# Reading an antibody interface on a Deinococcus VapC toxin

The starting design was an antibody Fv modelled against a helical face and adjoining loops of a type II toxin-antitoxin system VapC family toxin from Deinococcus. All structures and binding effects here were computed, not measured.

Target: MSNLVIVDSDVWSEGFRKVQGEPTPHLLMLRQLVTEGRVQMLGCIRQEVLQGLKSAATFERIRDQLQAFPDVALTERDYERAAKFFNLCRSKGIQGSSTDFLICASSVSYGLPVLTKDKDFDLYAQHLPLQLVKV

Starting design: VH: EVQLVQSGGDLVQPGGSLRLSCAVSGFTLSKYMITWVRQAPGRGLEWVSLIVIFDYTLYADSVKGRFTISRDNSKNTLYLQMNSLRVEDTAVYYCARNSGGLSRAGPFQYWGQGTLVTVSS VL: DIQMTQSPSALSASVGDRVTITCQASQDLSNFLNWYQQKPGKAPKLLIYDASNLQTGVPSRFSGGGSGTDFTFTISSLQPEDIATYYCHQIRNNKVTFGQGTKVELK

Predicted structure:
Amino acid sequence: MSNLVIVDSDVWSEGFRKVQGEPTPHLLMLRQLVTEGRVQMLGCIRQEVLQGLKSAATFERIRDQLQAFPDVALTERDYERAAKFFNLCRSKGIQGSSTDFLICASSVSYGLPVLTKDKDFDLYAQHLPLQLVKV
Amino acid sequence: EVQLVQSGGDLVQPGGSLRLSCAVSGFTLSKYMITWVRQAPGRGLEWVSLIVIFDYTLYADSVKGRFTISRDNSKNTLYLQMNSLRVEDTAVYYCARNSGGLSRAGPFQYWGQGTLVTVSS
Amino acid sequence: DIQMTQSPSALSASVGDRVTITCQASQDLSNFLNWYQQKPGKAPKLLIYDASNLQTGVPSRFSGGGSGTDFTFTISSLQPEDIATYYCHQIRNNKVTFGQGTKVELK
């Protein structure tokens, strides 16, 4: 049984920012997951973390740290599942990004919960067999 | 080839300070969990401190407030600054790196050779 | 804090014997338990990670098992070079703990 957790980009981005107060419960959980070796990275999350960085020096530094966490490969079926999840949520009036539904599809395909600060995932979980980490 | 080469062990009086160094090669220091583990003469292994991504640090309760782990990525060197040393801090100190198997923090696969710290009056 | 208790603290065995060491944790570790070998004057060597996975280059006579709070480490046929102290190890809930060690000696 897997004990891995998918960590959304908003939590990663908090971890890389300079401290501006108390860490959120999400960042505390990410730190614990890292020390326990329980983080599963996805290519789309890696992209979101890195594409938000404006300087080349910062990009390289954070890219190097994220290399500690290999992606799991997505299959054609995973992308198709993401599309089904997108359409299902849209039919319920719930909008989300393509990245959000790749995360949802990956979570379901691998049986891994998602740690995220994004409340939209609470909405997705109402209609998808998505597991969310409670912080 | 992954190597961790330690230095800085010495004889120090109680209340003194000492800085241990662990020079690494064969990997990028910032990508890994790096730890200090100590072993008092004739005793078992005792974890001291670790540093991971985000420069997040953890300490054993016995050293919290007295020891500081840090790293200088430009010099590929991990440090342990030890202040307010006590006789019970006498040990061989090892630095170690996790395996880098990415979801396997904690299995310390690569170890330095150890360096002796003696605290006595 | 997580307490780690190894049993026995020491044992003597003959070459060829099956050796079993246990490690009991005060709380659920799932499979997050590792085993190390340490010979006198040397740094520890990782043998088993995540309860049952054999580290690359480690002889197949070494194995590990268990989950939750109860873990075992086995040498199926003791060799002279296996004389060492063995440690279980965990990292959970921002705590790192080693067991107290089990010294294995030749009879």

Numbering runs sequentially along each chain. Heavy-chain CDR-H2 lay on a largely hydrophobic patch, with I53 against target F16, V34, Q65 and F69, and F54 beside it. Heavy-chain K31 reached target D64 and Q67. Both chains met the helix end around target T35, where light-chain R92 formed a salt bridge with target E36. Each candidate was built on the best design so far, the incumbent, and compared with it.

## 1. Heavy-chain F54

Replacing F with H at position 54 seemed to hurt predicted binding badly. The phenyl ring had rested on target W12, G15, F16 and L30, and the histidine version had no reliable pose. A polar ring probably suited that greasy patch poorly.

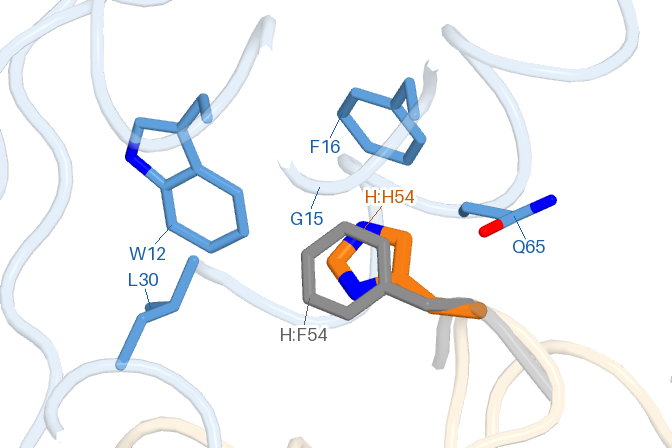
Heavy-chain F to H at 54 near target W12, G15, F16 and L30, with old side chains gray, new ones orange and target residues blue. In every panel, a dashed line is a polar contact in that particular model; the text goes by what most predictions agree on, which may be fewer bonds.

## 2. Light-chain N31 and F32

With N to H at position 31 and F to Y at 32, predicted affinity went down. Position 31 made no lasting contact either way, and tyrosine kept phenylalanine's contacts with target N3 and R38. Farther off, heavy-chain V52 lost target V34 and heavy-chain Y56 lost target T35, which may explain the drop.

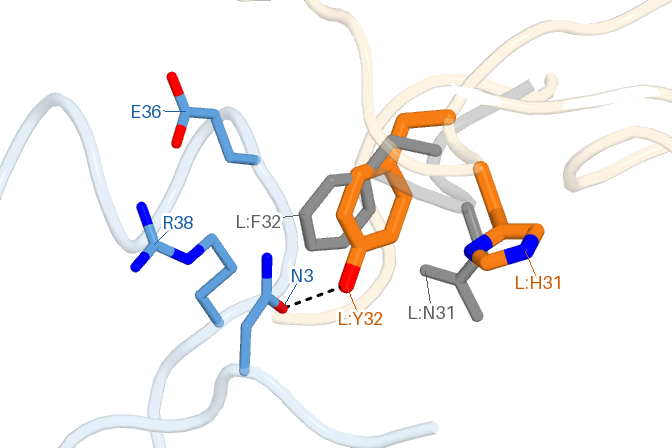
Light-chain N to H at 31 and F to Y at 32, with target N3, E36 and R38.

## 3. Heavy-chain I53

Following I to K at position 53, the binder was expected to bind far less tightly. No dependable pose emerged. Isoleucine had nestled among target F16, V34, Q65 and F69, where burying a charge would likely be costly.

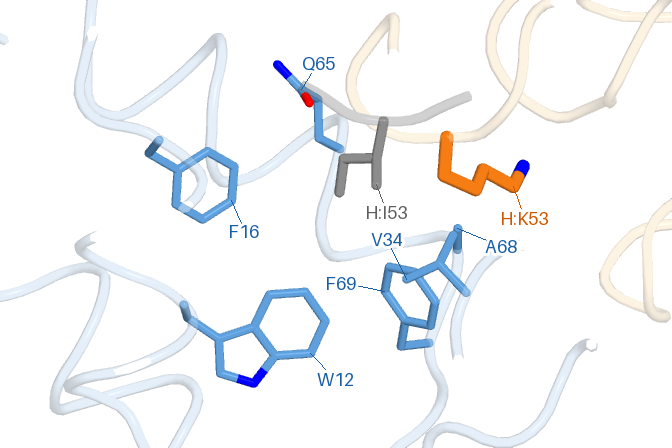
Heavy-chain I to K at 53, with target F16, V34, Q65 and F69.

## 4. Heavy-chain S103

S to N at position 103 appeared to weaken modelled binding. Serine's hydrogen bond to the target V39 backbone gave way to packing against target F69. Other contacts rearranged: heavy-chain A105 gained a backbone hydrogen bond to target T35, while heavy-chain V52 and Y56 lost that residue. The larger amide may have nudged the loop aside.

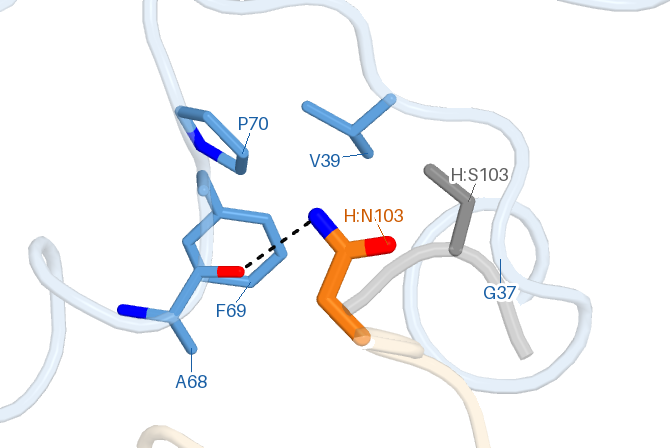
Heavy-chain S to N at 103 near target V39 and F69, the old binder laid onto the new pose.

## 5. Heavy-chain M33, L102 and R104

For M to S at position 33, L to W at 102 and R to S at 104, computed affinity fell. Tryptophan reached target Q65 and F69, whereas leucine had met P70, and neither serine made firm contact. Heavy-chain V52 lost target V34 and T35, so the added bulk may have come at the expense of existing packing.

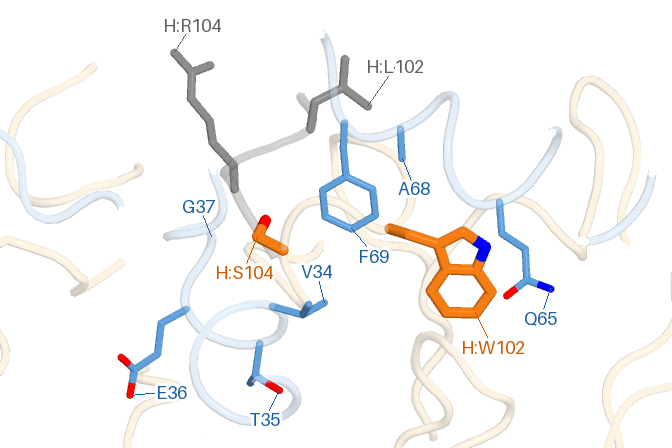
Heavy-chain L to W at 102 and R to S at 104 near target G37, Q65 and F69, the old binder laid onto the new pose.

## 6. Light-chain F32 and I91

After F to S at position 32 and I to S at 91, the model predicted much weaker binding. Phenylalanine had covered target N3 and R38, and isoleucine target T35. The pose became uncertain, plausibly because small polar side chains could not supply that packing.

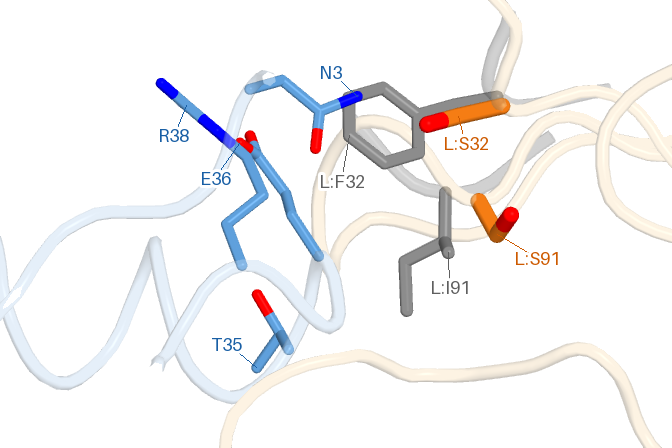
Light-chain F to S at 32 and I to S at 91 near target N3, T35 and R38, the variant laid onto the earlier pose.

## 7. Heavy-chain K31 and F54

K to R at position 31 with F to M at 54 seemed to help predicted binding, and this candidate became the incumbent. Arginine kept the hydrogen bond to target Q67 and added a salt bridge and a hydrogen bond to the backbone at target D64. Methionine, flexible and nonpolar, retained phenylalanine's contacts, while its backbone hydrogen-bonded to target Q65. Either replacement could have driven the gain.

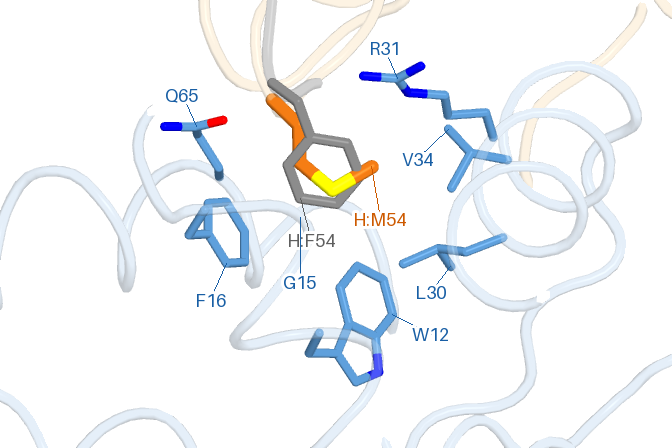
Heavy-chain F to M at 54, with target W12, G15, F16, L30 and Q65.

## 8. Heavy-chain M33 and I34

With M to Q at position 33 and I to M at 34, modelled affinity dropped. Glutamine kept the contact with target T35 and hydrogen-bonded to the target V34 backbone, while position 34 stayed out of the interface. That bond may not have repaid the losses: heavy-chain V52 and Y56 left target T35, and heavy-chain R31 lost its bond to the target D64 backbone.

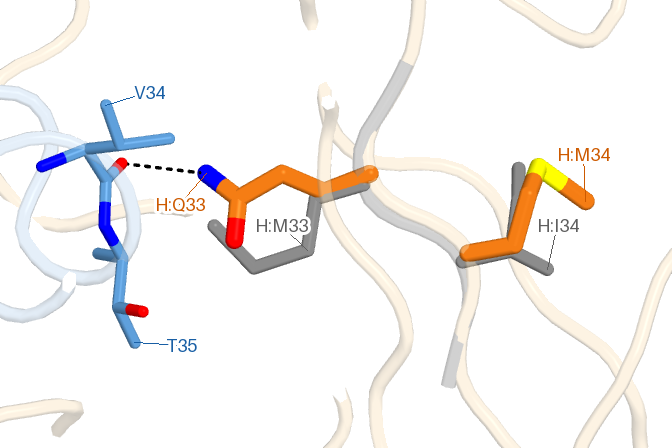
Heavy-chain M to Q at 33 and I to M at 34, with target V34 and T35.

## 9. Heavy-chain R31, light-chain R92 and N94

Following R to S at heavy-chain position 31, R to G at light-chain 92 and N to R at light-chain 94, binding was predicted to be far looser. The salt bridges to target D64 and E36 vanished, as did light-chain N94's hydrogen bond to target T35. The new arginine only grazed target L28, and the pose shifted, perhaps because both chains lost polar anchors at once.

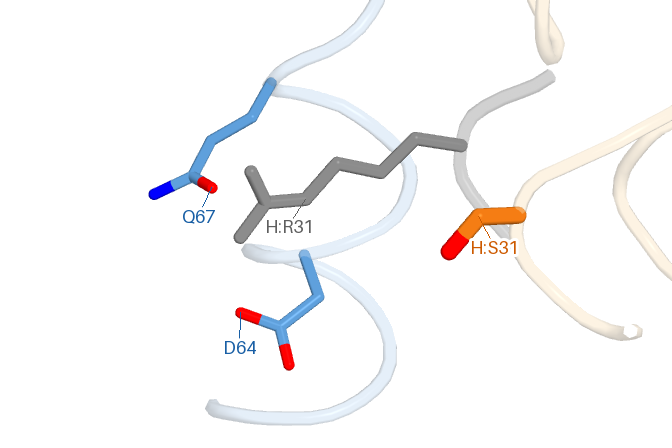
Heavy-chain R to S at 31, with target D64 and Q67.

## 10. Light-chain I91

I to S at position 91, now alone, appeared very damaging to computed binding. Again there was no trustworthy pose, so this replacement did not need the one at light-chain 32 to do harm. Isoleucine had packed against target T35 and may also have braced the neighboring loops.

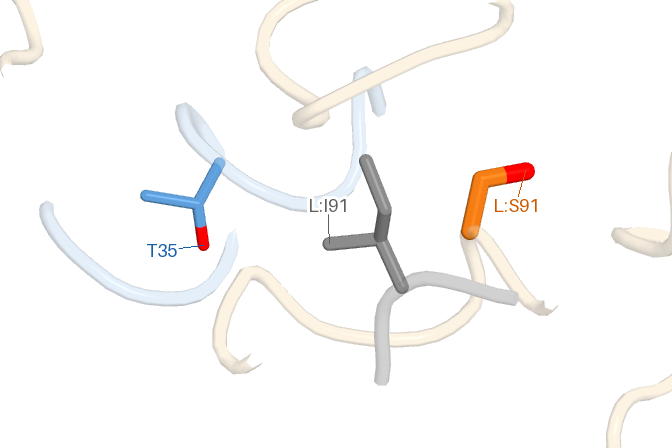
Light-chain I to S at 91 beside target T35, the variant laid onto the earlier pose.

## 11. Heavy-chain G106

With G to V at position 106, predicted affinity rose, making this the incumbent. Glycine had made no stable contact, whereas valine packed against target E36, and heavy-chain R104 reached target L4. Valine may have filled a gap or stiffened CDR-H3, apparently outweighing lost light-chain hydrogen bonds to target Q32 and T35.

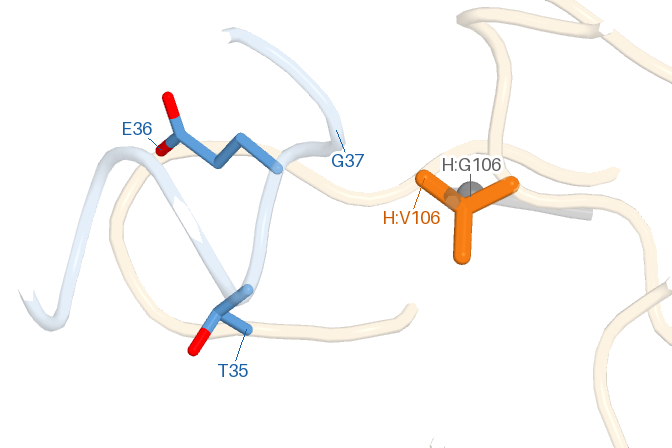
Heavy-chain G to V at 106, with target T35, E36 and G37.

## 12. Heavy-chain V52 and Y56, light-chain F32

After V to Q at heavy-chain position 52, Y to S at heavy-chain 56 and F to Y at light-chain 32, the binder was expected to hold less tightly. These positions kept their respective target partners, V34, R31 and N3, though heavy-chain I53 lost target W12. The contacts explained little, but glutamine and serine presumably offered poorer nonpolar cover.

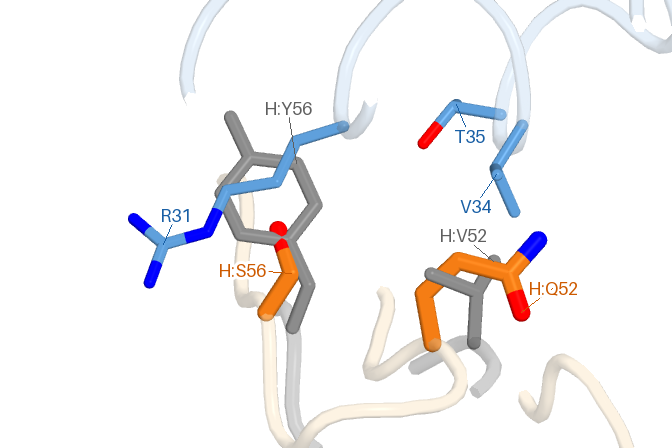
Heavy-chain V to Q at 52 and Y to S at 56, with target R31, V34 and T35.

## 13. Heavy-chain L50 and G100, light-chain R92

L to F at heavy-chain position 50, G to S at heavy-chain 100 and R to M at light-chain 92 seemed to hurt modelled binding. Phenylalanine met target T35 more fully than leucine had, and serine made no persistent contact. Methionine only brushed target E36, where arginine had packed. Removing a positive charge beside that acid was a plausible, unisolated cause.

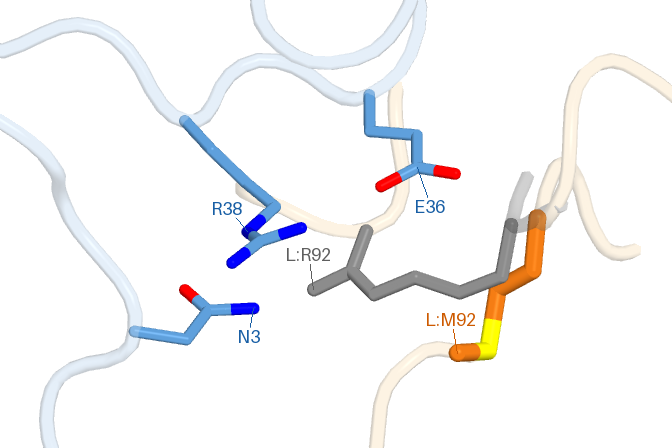
Light-chain R to M at 92, with target N3, E36 and R38.

## 14. Heavy-chain R31

For R to Y at position 31, computed affinity fell sharply. In this incumbent, arginine lay against target Q67 and A68. Tyrosine instead packed against and hydrogen-bonded to target D64, while heavy-chain I53 lost target V34. The bulky ring may have disturbed the adjacent hydrophobic patch.

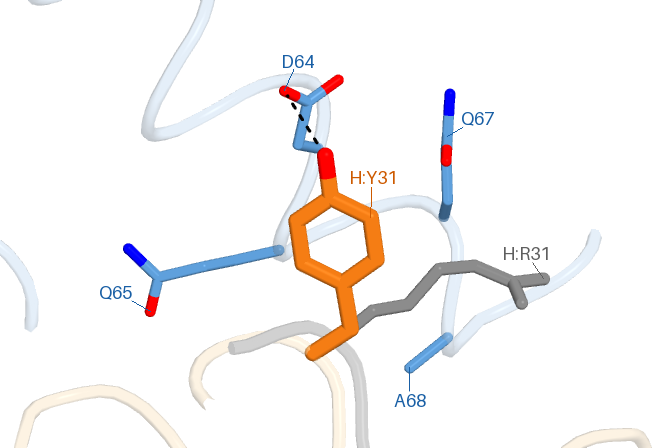
Heavy-chain R to Y at 31, with target D64, Q65, Q67 and A68.

## 15. Heavy-chain R104

Following R to Y at position 104, the binder was predicted to bind about as tightly as the incumbent, which stayed. Tyrosine kept target L4, reached M1 and formed a backbone hydrogen bond with G37. Extra contacts at this edge evidently added little.

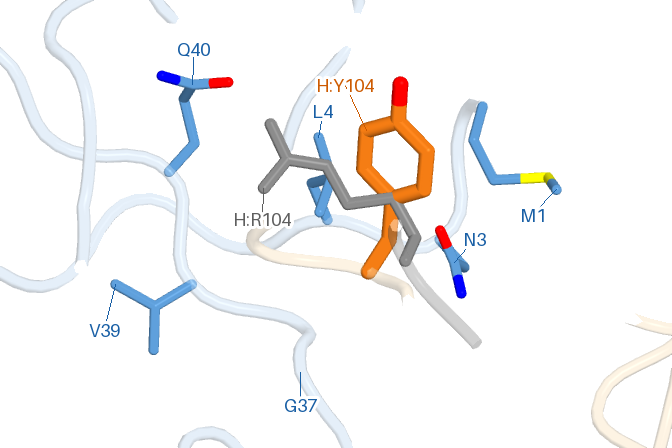
Heavy-chain R to Y at 104, with target M1, L4 and G37.

## 16. Heavy-chain R31, I53 and S103

R to P at position 31, I to V at 53 and S to G at 103 seemed to help predicted binding, and all were kept. Proline added target Q65 to arginine's contacts with Q67 and A68. Valine held target V34, Q65 and F69 but lost W12, and glycine skimmed L4 and G37. Heavy-chain R104 and V106 lost their packing on target L4 and E36, respectively. Compact residues may have let the loops settle better, though no single replacement could be credited.

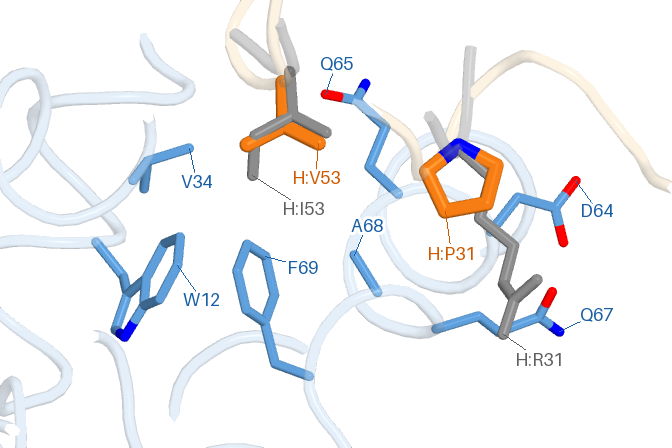
Heavy-chain R to P at 31 and I to V at 53, with target V34, Q65, Q67, A68 and F69.

## What the predictions favor on this target

Candidate 16 was the best overall, with a confidently modelled interface and predicted binding far better than at the start. It carried heavy-chain P31, V53, M54, G103 and V106.

Final design: VH: EVQLVQSGGDLVQPGGSLRLSCAVSGFTLSPYMITWVRQAPGRGLEWVSLIVVMDYTLYADSVKGRFTISRDNSKNTLYLQMNSLRVEDTAVYYCARNSGGLGRAVPFQYWGQGTLVTVSS VL: DIQMTQSPSALSASVGDRVTITCQASQDLSNFLNWYQQKPGKAPKLLIYDASNLQTGVPSRFSGGGSGTDFTFTISSLQPEDIATYYCHQIRNNKVTFGQGTKVELK

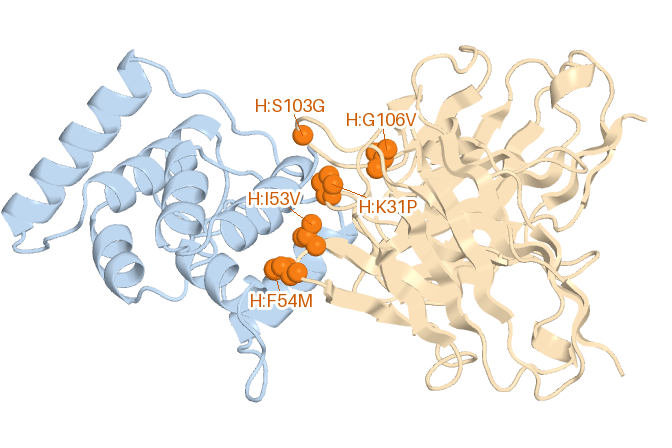
The final complex, target pale blue and binder pale orange, with side chains that differ from the start as orange spheres.

The predictions favored a nonpolar CDR-H2 tip: valine or isoleucine at heavy-chain 53 against target V34 and F69, and methionine or phenylalanine at heavy-chain 54 against target W12, F16 and L30. Heavy-chain V52 and Y56 covered target R31, V34 and T35, and several weaker candidates lost part of that packing.

Heavy-chain 31 accepted proline or arginine near target Q67, so a charge there looked optional. In CDR-H3, the predictions favored valine at 106 and a small residue at 103, while 104 took arginine or tyrosine. On the light chain, they supported keeping I91 and, less conclusively, F32 and an arginine at 92 facing target E36.

The clearest things to avoid were lysine at heavy-chain 53, histidine at heavy-chain 54, tyrosine at heavy-chain 31 and serine at light-chain 91.